# Fitting an antibody to a helical face of 4a-hydroxytetrahydrobiopterin dehydratase

How does an antibody cover hydrophobic side chains without stranding the charges between them? That is the problem posed by this largely helical site on 4a-hydroxytetrahydrobiopterin dehydratase from Bacteroidota. Every structure and effect here comes from a predictive model, and real binding may differ.

Target sequence: MKNLAHNWSVVDEKLVRSFRFSTFSAAIAFVTEVGRIAEIENHHPNILVEYTTVTLTTVTHDNANTITDLDHRLASKIDESYIL

Starting antibody Fv: VH: EVQLQESGPSLVKPSQTLSLTCSVTGDSVTSFPLSWIRKFPGNKLEYMGYINFDGIAEYHPSLKSRISITRDTSKNQHYLQLSSVTTEDTATYYCANIARDYWGEGTLVTVSA VL: DIVLTQSPATLSVTPGDSVSLSCRASQSVDNELHWYQQKSHESPRLLIKYADERMSGIPSRFSGSGSGTDFTLSINSVETEDFGMYFCQQFYDDLVTFGGGTKLEIK

Backbone model:
């Protein structure tokens, strides 16, 4: 699959995307949804909350800290949940 | 368990504003985005727009001039308003969270003189 | 807008037949395409996510394939409960769109 995580950037060999919200409460609600998705996928991102900005970083630690299909799937499911 | 239920009038006259409510139980309206989708009599689906975690809505460009999607967190409800309706707006209207596959039962709205 | 074109518009079959439903996108949507079934008087039901991931509880006779612009939903040995409408839906950009649908009906 080509470009499964097209809204994400590769930074330091990891998939990264930042999401901006108008309130801290909205940011936390999004983080809770990301947590739900991560549990379903059994693949968990790093989650950084800086007030109303959420930065998600995903990489597959079990595979020498490289980006794998697991990271692309997680990223796509997060993107879907953000707009759908 | 999250449940979504559409409600509102089943008949609206041309040029009026169509107003629908989506009632949410089992979770807060602030916990997930909500979309409005309609199905026309010819079995065509149209994505109308959504309201995100912030309560900020985004709309399909073809509807942008006449659509409003809002919510009331104290009543745990979302609202759809579609102004200046014509008979071409006759459809079954659904509220949904597509990512979780949560759909209301849909409500048929007929626009007729 | 990303336009999704489904073909054929109507597919008439006998139970037991195997069929393929096509969805073509006006530009690449990678694998960000879902398939829905909608029977009369019901809400849409998600069958396949991300082109090929069958949802829990969906019979194995349903499968999806494709990427980019060309996608296929296959139903091996159609059963009587499978008749109804089938839609594809993309979410590659912020402007979610649905295909025009394929009606699967009894011959």
């Amino acid at each position: 699959m080509k470009n499964l995580a097209h809204n994400w950037s590769v930074v330091d060999e990891k998939l990264v995307r930042s999401f901006r919200f108008s309130t801290f409460s909205a940011a936390i609600a999004f983080v809770t949804e990301v947590g739900r998705i991560a549990e379903i996928e059994n693949h968990h991102p790093n989650i950084l909350v800086e007030y109303t900005t959420v930065t998600l970083t995903t990489v597959t630690h079990d595979n020498a800290n490289t980006i794998t299909d697991l990271d692309h799937r997680l990223a796509s499911k997060i993107d879907e949940s953000y707009i759908l | 368990e999250v449940q979504l239920q559409e409600s509102g009038p089943s008949l609206v006259k041309p040029s009026q504003t169509l107003s629908l409510t989506c009632s949410v139980t089992g979770d807060s309206v602030t916990s997930f985005p909500l979309s409005w989708i309609r199905k026309f009599p010819g079995n065509k689906l149209e994505y109308m727009g959504y309201i995100n975690f912030d309560g900020i809505a985004e709309y399909h460009p073809s509807l942008k001039s006449r659509i409003s999607i809002t919510r009331d967190t104290s009543k745990n409800q979302h609202y759809l308003q579609l102004s200046s309706v014509t008979t071409e707006d006759t459809a079954t209207y659904y509220c949904a969270n597509i990512a979780r596959d949560y759909w209301g039962e849909g409500t048929l709205v007929t626009v007729s003189a | 807008d990303i336009v999704l074109t489904q073909s054929p518009a109507t597919l008439s079959v006998t139970p037991g037949d195997s069929v393929s439903l096509s969805c073509r996108a006006s530009q690449s949507v990678d694998n960000e395409l879902h398939w829905y079934q909608q029977k009369s008087h019901e809400s849409p039901r998600l069958l396949i996510k991300y082109a090929d991931e069958r949802m829990s509880g969906i019979p194995s006779r349903f499968s999806g394939s494709g990427s980019g612009t060309d996608f296929t939903l296959s139903i091996n040995s159609v059963e009587t409960e499978d008749f109804g409408m089938y839609f594809c839906q993309q979410f590659y950009d912020d402007l979610v769109t649905f295909g025009g649908g394929t009606k699967l009906e009894i011959k």

Antibody residues are marked HC (heavy chain) or LC (light chain) and numbered sequentially along each chain; unmarked residues are the target's. Each step mutates the best design so far, the incumbent, and is judged against it.

## HC Ala99 to Leu

With HC Ala99 to Leu, predicted binding is much weaker. The alanine, in CDR-H3, rests against Glu80, Ser81 and Leu84, whereas the variant cannot be placed reliably on the target. There is probably too little room for a branched side chain.

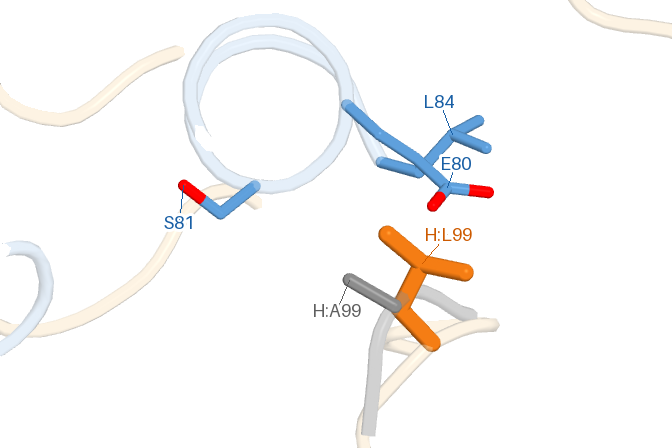
HC Ala99 to Leu beside Glu80, Ser81 and Leu84, with the old side chain gray, the new one orange and target residues blue. These views use one predicted model apiece and draw its polar contacts as dashes; the discussion ignores those that don't recur across predictions.

## LC Val96 to Tyr

LC Val96 to Tyr leaves predicted binding about the same. This CDR-L3 valine touches Leu84, and tyrosine reaches Ile83 too. The heavy chain gains contacts with both, but LC Phe91 leaves Glu80, perhaps offsetting them.

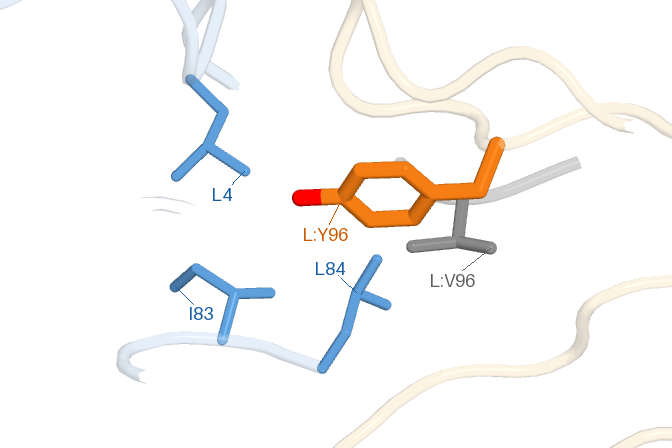
LC Val96 to Tyr with Leu4, Ile83 and Leu84.

## HC Ile98 to Leu

Changing HC Ile98 to Leu makes no appreciable difference to predicted binding. Either isomer lies against Leu84, so the branch point seems unimportant. The incumbent stays.

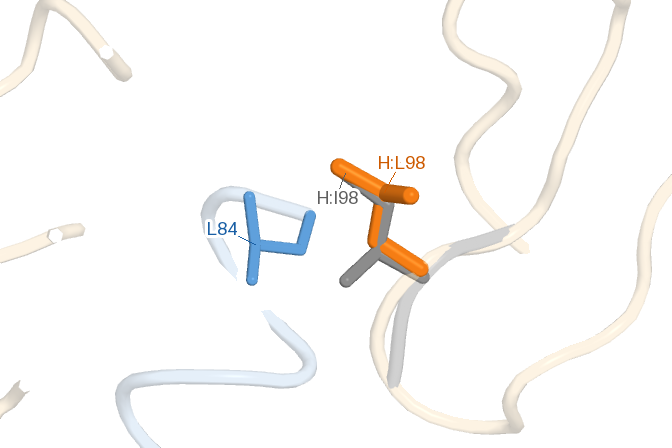
HC Ile98 to Leu next to Leu84.

## HC Arg100 to Gln and LC Phe91 to Tyr

Combining HC Arg100 to Gln with LC Phe91 to Tyr gives a design predicted to bind far more weakly, with no dependable binding orientation. The arginine forms a salt bridge with Glu33, despite lying against the like-charged Arg36, and the phenylalanine covers Glu80 and Leu84. Neutral glutamine cannot keep that ion pair, though this step alone cannot separate the mutations.

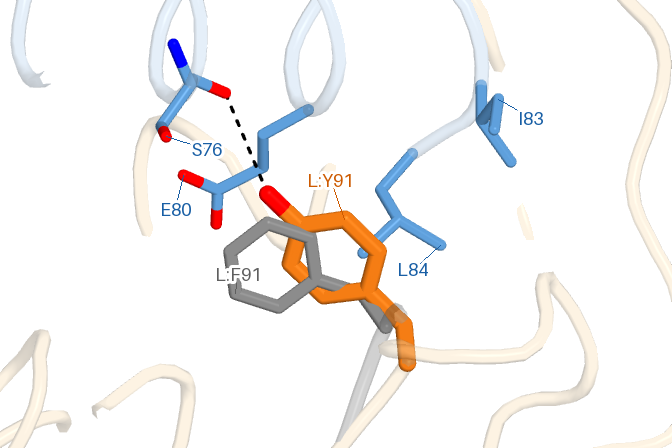
LC Phe91 to Tyr among Ser76, Glu80, Ile83 and Leu84.

## HC Ile98 to Val and LC Tyr92 to His

HC Ile98 to Val together with LC Tyr92 to His leaves predicted binding essentially level. Valine still reaches Leu84, but histidine gives up the tyrosine's packing and backbone hydrogen bond with His6. HC Asn52 picks up Tyr82 while HC Asp54 loses contacts with Phe21 and Ser22, so gains and losses may cancel.

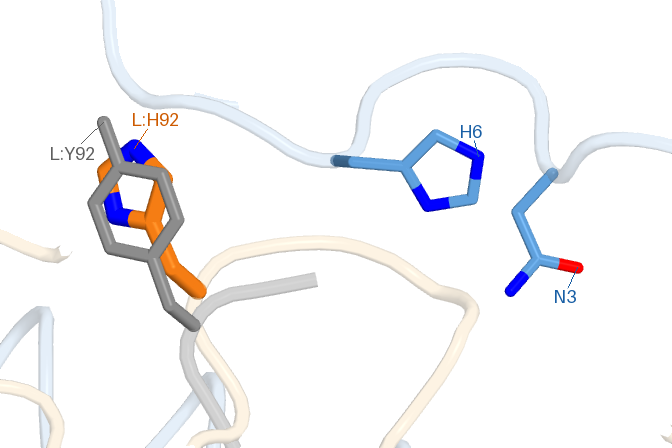
LC Tyr92 to His near Asn3 and His6.

## LC Tyr92 to Phe

Predicted binding is also little changed by LC Tyr92 to Phe. The ring stays against His6 although the backbone hydrogen bond goes. Neither that bond nor the hydroxyl appears to matter much.

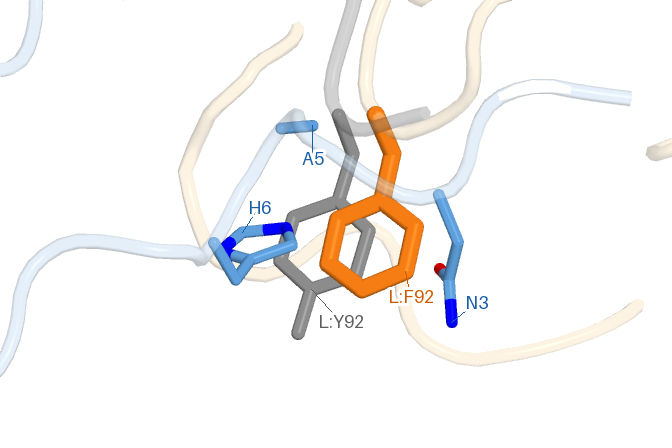
LC Tyr92 to Phe with Asn3, Ala5 and His6.

## LC Phe91 to Tyr

On its own, LC Phe91 to Tyr is predicted to bind more tightly and becomes the incumbent. Tyrosine keeps Glu80 and Leu84, extends to Asp79 and Ile83, and hydrogen bonds to the side chain and backbone of Ser76. A hydroxyl-tipped ring plausibly suits this border between polar and hydrophobic surface. The result also implicates HC Arg100 to Gln in the earlier double mutant's collapse.

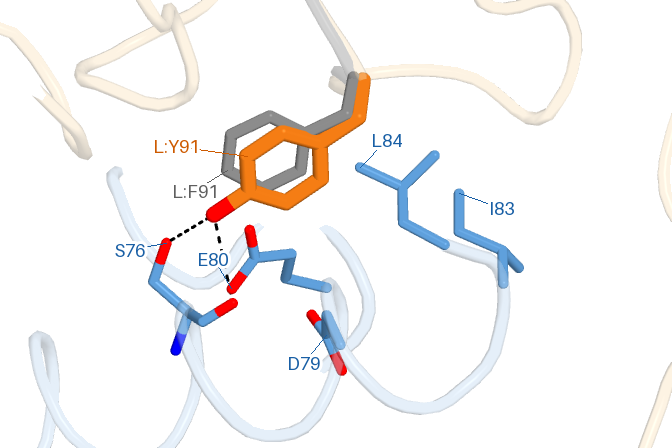
LC Phe91 to Tyr with Ser76, Asp79, Glu80, Ile83 and Leu84.

## HC Ser31 to Phe

After HC Ser31 to Phe, predicted binding is stronger, and the mutation is carried forward. This CDR-H1 serine has no persistent partner, whereas phenylalanine lies across Ser25, Ala26 and Ala29. Their small side chains likely leave a flat helical patch that a ring can cover. The antibody also shifts, bringing HC Asn52 onto Tyr82 and Ile83 and costing HC Asn97 its hydrogen bond to Leu84, so the effect may not be purely local.

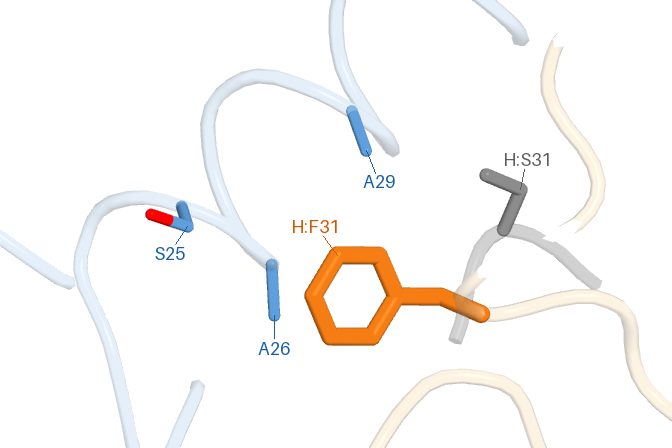
HC Ser31 to Phe by Ser25, Ala26 and Ala29, with the old binder superimposed on the new pose.

## LC Tyr91 to Phe

Reverting LC Tyr91 to Phe leaves predicted binding much as it is. In the shifted complex, tyrosine touches Met1, Ile83 and Leu84 and no longer bonds to Ser76, which may explain why its hydroxyl is now dispensable. Phenylalanine settles on Glu80 and Leu84. The incumbent keeps tyrosine.

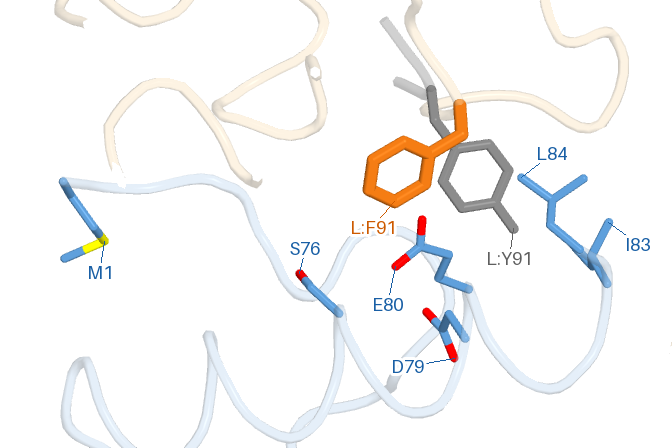
LC Tyr91 to Phe with Met1, Ser76, Glu80, Ile83 and Leu84.

## HC Phe53 to Pro

HC Phe53 to Pro makes predicted binding much weaker. This CDR-H2 ring sits against Ala29, Phe30, Glu33 and Tyr82, and its backbone hydrogen bonds to that of Tyr82. The variant has no credible placement, presumably because proline removes hydrophobic bulk and constrains the loop.

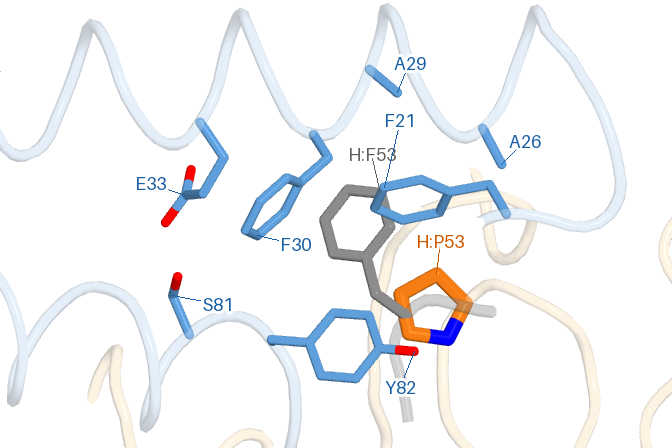
HC Phe53 to Pro, overlaid on the earlier design's pose, near Ala29, Phe30, Glu33 and Tyr82.

## HC Asp54 to Trp and LC Glu53 to Asp

Pairing HC Asp54 to Trp with LC Glu53 to Asp sharply weakens predicted binding. Tryptophan keeps Phe21 and Tyr82 and adds Phe19, but forfeits the aspartate's hydrogen bonds to Ser22. The shortened light-chain acid switches from Lys77 to Arg73, and HC Arg100 loses its salt bridge with Glu33. Lost polar anchoring is a plausible cause, but neither mutation is isolated.

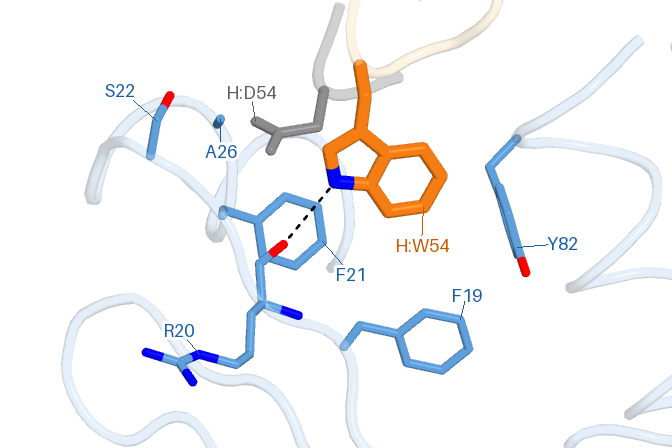
HC Asp54 to Trp with Phe19, Phe21, Ser22 and Tyr82.

## HC Asn52 to Leu

The HC Asn52 to Leu variant is predicted to bind far more weakly. Both side chains touch Tyr82 and Ile83, but with leucine, HC Phe53 and HC Asp54 lose their hydrogen bonds to the backbones of Tyr82 and Ser22, respectively. Asparagine may hold CDR-H2 in the shape those bonds require.

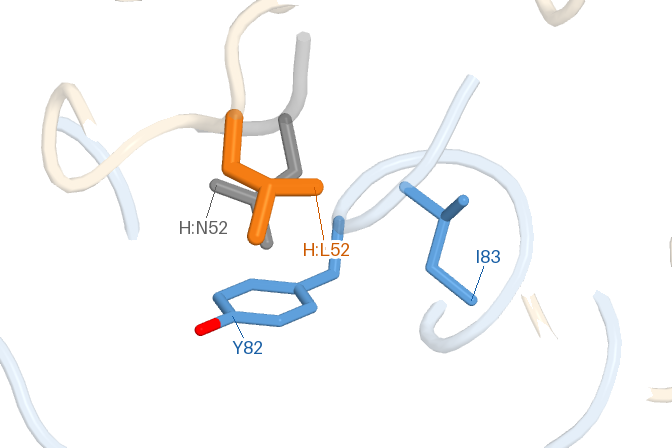
HC Asn52 to Leu against Tyr82 and Ile83.

## HC Phe53 to Asn

With HC Phe53 to Asn, predicted binding is much weaker and the antibody's position becomes uncertain. Asparagine lacks proline's backbone restriction, so the likelier common cause is lost hydrophobic packing around Phe30 and Tyr82.

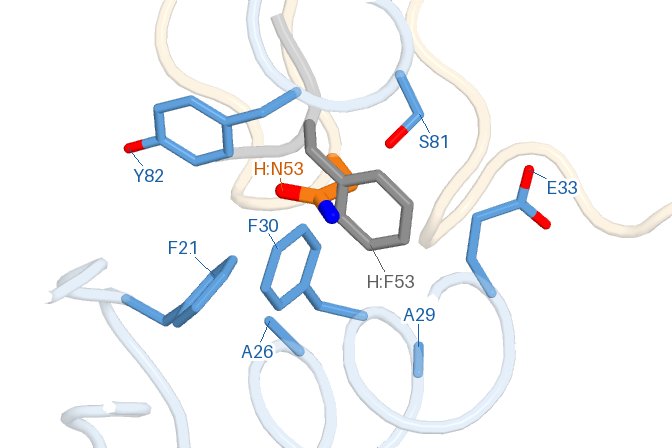
HC Phe53 to Asn, overlaid on the earlier design's pose, near Ala29, Phe30, Glu33 and Tyr82.

## HC Ala99 to Pro

For HC Ala99 to Pro, predicted binding is weaker. Alanine here touches Glu80 and makes a backbone hydrogen bond with Leu84. Proline fits against Glu80, Ser81 and Leu84 but loses that bond, probably because it has no amide hydrogen to donate.

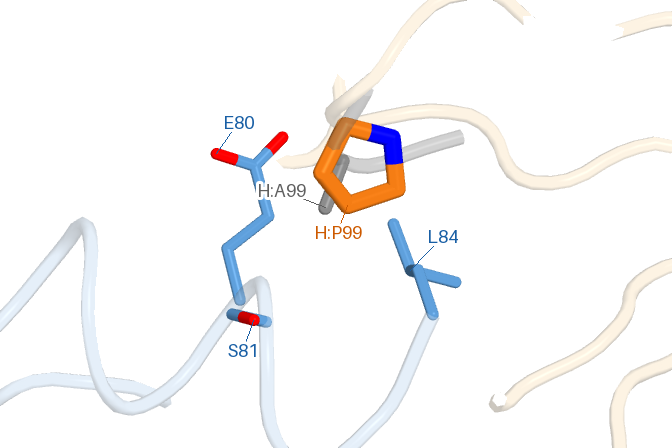
HC Ala99 to Pro beside Glu80, Ser81 and Leu84.

## HC Phe53 to Leu and LC Asn31 to Asp

HC Phe53 to Leu plus LC Asn31 to Asp is predicted to bind more tightly and takes over as the incumbent. Leucine preserves the packing with Phe30 and Tyr82 and the backbone bond, trading Ala29 and Glu33 for Phe21 and Ala26. In CDR-L1, where asparagine has no lasting contact, aspartate pairs with Arg73, which LC Tyr50 and LC Glu53 now engage too. Hydrophobic fit and charge pairing could each contribute, and the credit cannot be divided.

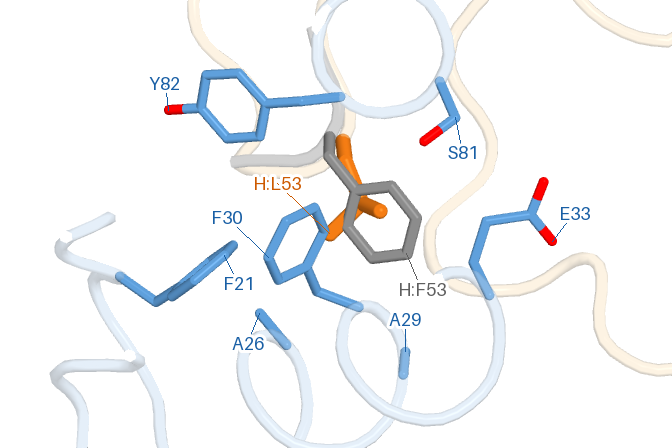
HC Phe53 to Leu among Phe21, Ala26, Phe30 and Tyr82.

## The resulting design

The best design carries HC Ser31 to Phe, HC Phe53 to Leu, LC Asn31 to Asp and LC Phe91 to Tyr. Its interface is modelled with confidence, and predicted binding is much stronger than at the start.

Final sequence: VH: EVQLQESGPSLVKPSQTLSLTCSVTGDSVTFFPLSWIRKFPGNKLEYMGYINLDGIAEYHPSLKSRISITRDTSKNQHYLQLSSVTTEDTATYYCANIARDYWGEGTLVTVSA VL: DIVLTQSPATLSVTPGDSVSLSCRASQSVDDELHWYQQKSHESPRLLIKYADERMSGIPSRFSGSGSGTDFTLSINSVETEDFGMYFCQQYYDDLVTFGGGTKLEIK

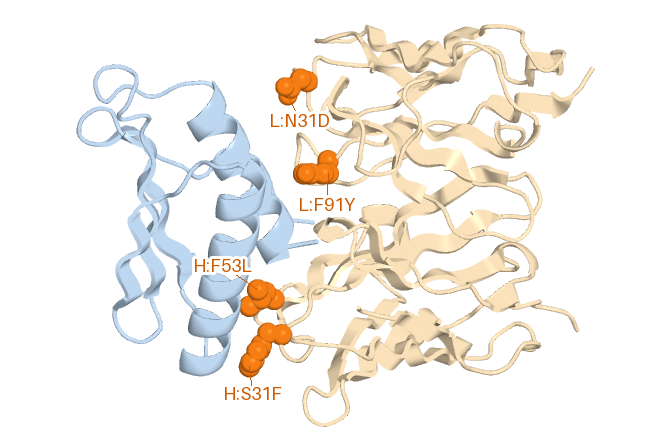
The final complex, with the target pale blue, the binder pale orange and the mutated side chains as orange spheres.

## What this target wants

The predictions favor hydrophobic cover on the helix bearing Ala26 and Phe30: an aromatic ring at HC 31 and a sizeable nonpolar residue at HC 53. Around Tyr82, Ile83 and Leu84, they favor preserving backbone hydrogen bonds, with asparagine at HC 52 and alanine at HC 99. LC 91 suits an aromatic ring, whose hydroxyl helps or not depending on the pose. HC 98, LC 92 and LC 96 tolerate the substitutions tried.

The polar partners worth keeping are HC Arg100 for Glu33, LC Lys49 for Glu80, HC Asp54 for Ser22, and light-chain acids at 31 and 53 for the Arg73 and Lys77 patch, although their individual contributions are not measured by any single mutation here.

The predictions argue against bulk or proline at HC 99, proline or a small polar residue at HC 53, and leucine at HC 52. They also suggest not neutralizing HC Arg100 or trading established hydrogen bonds for extra hydrophobic contact.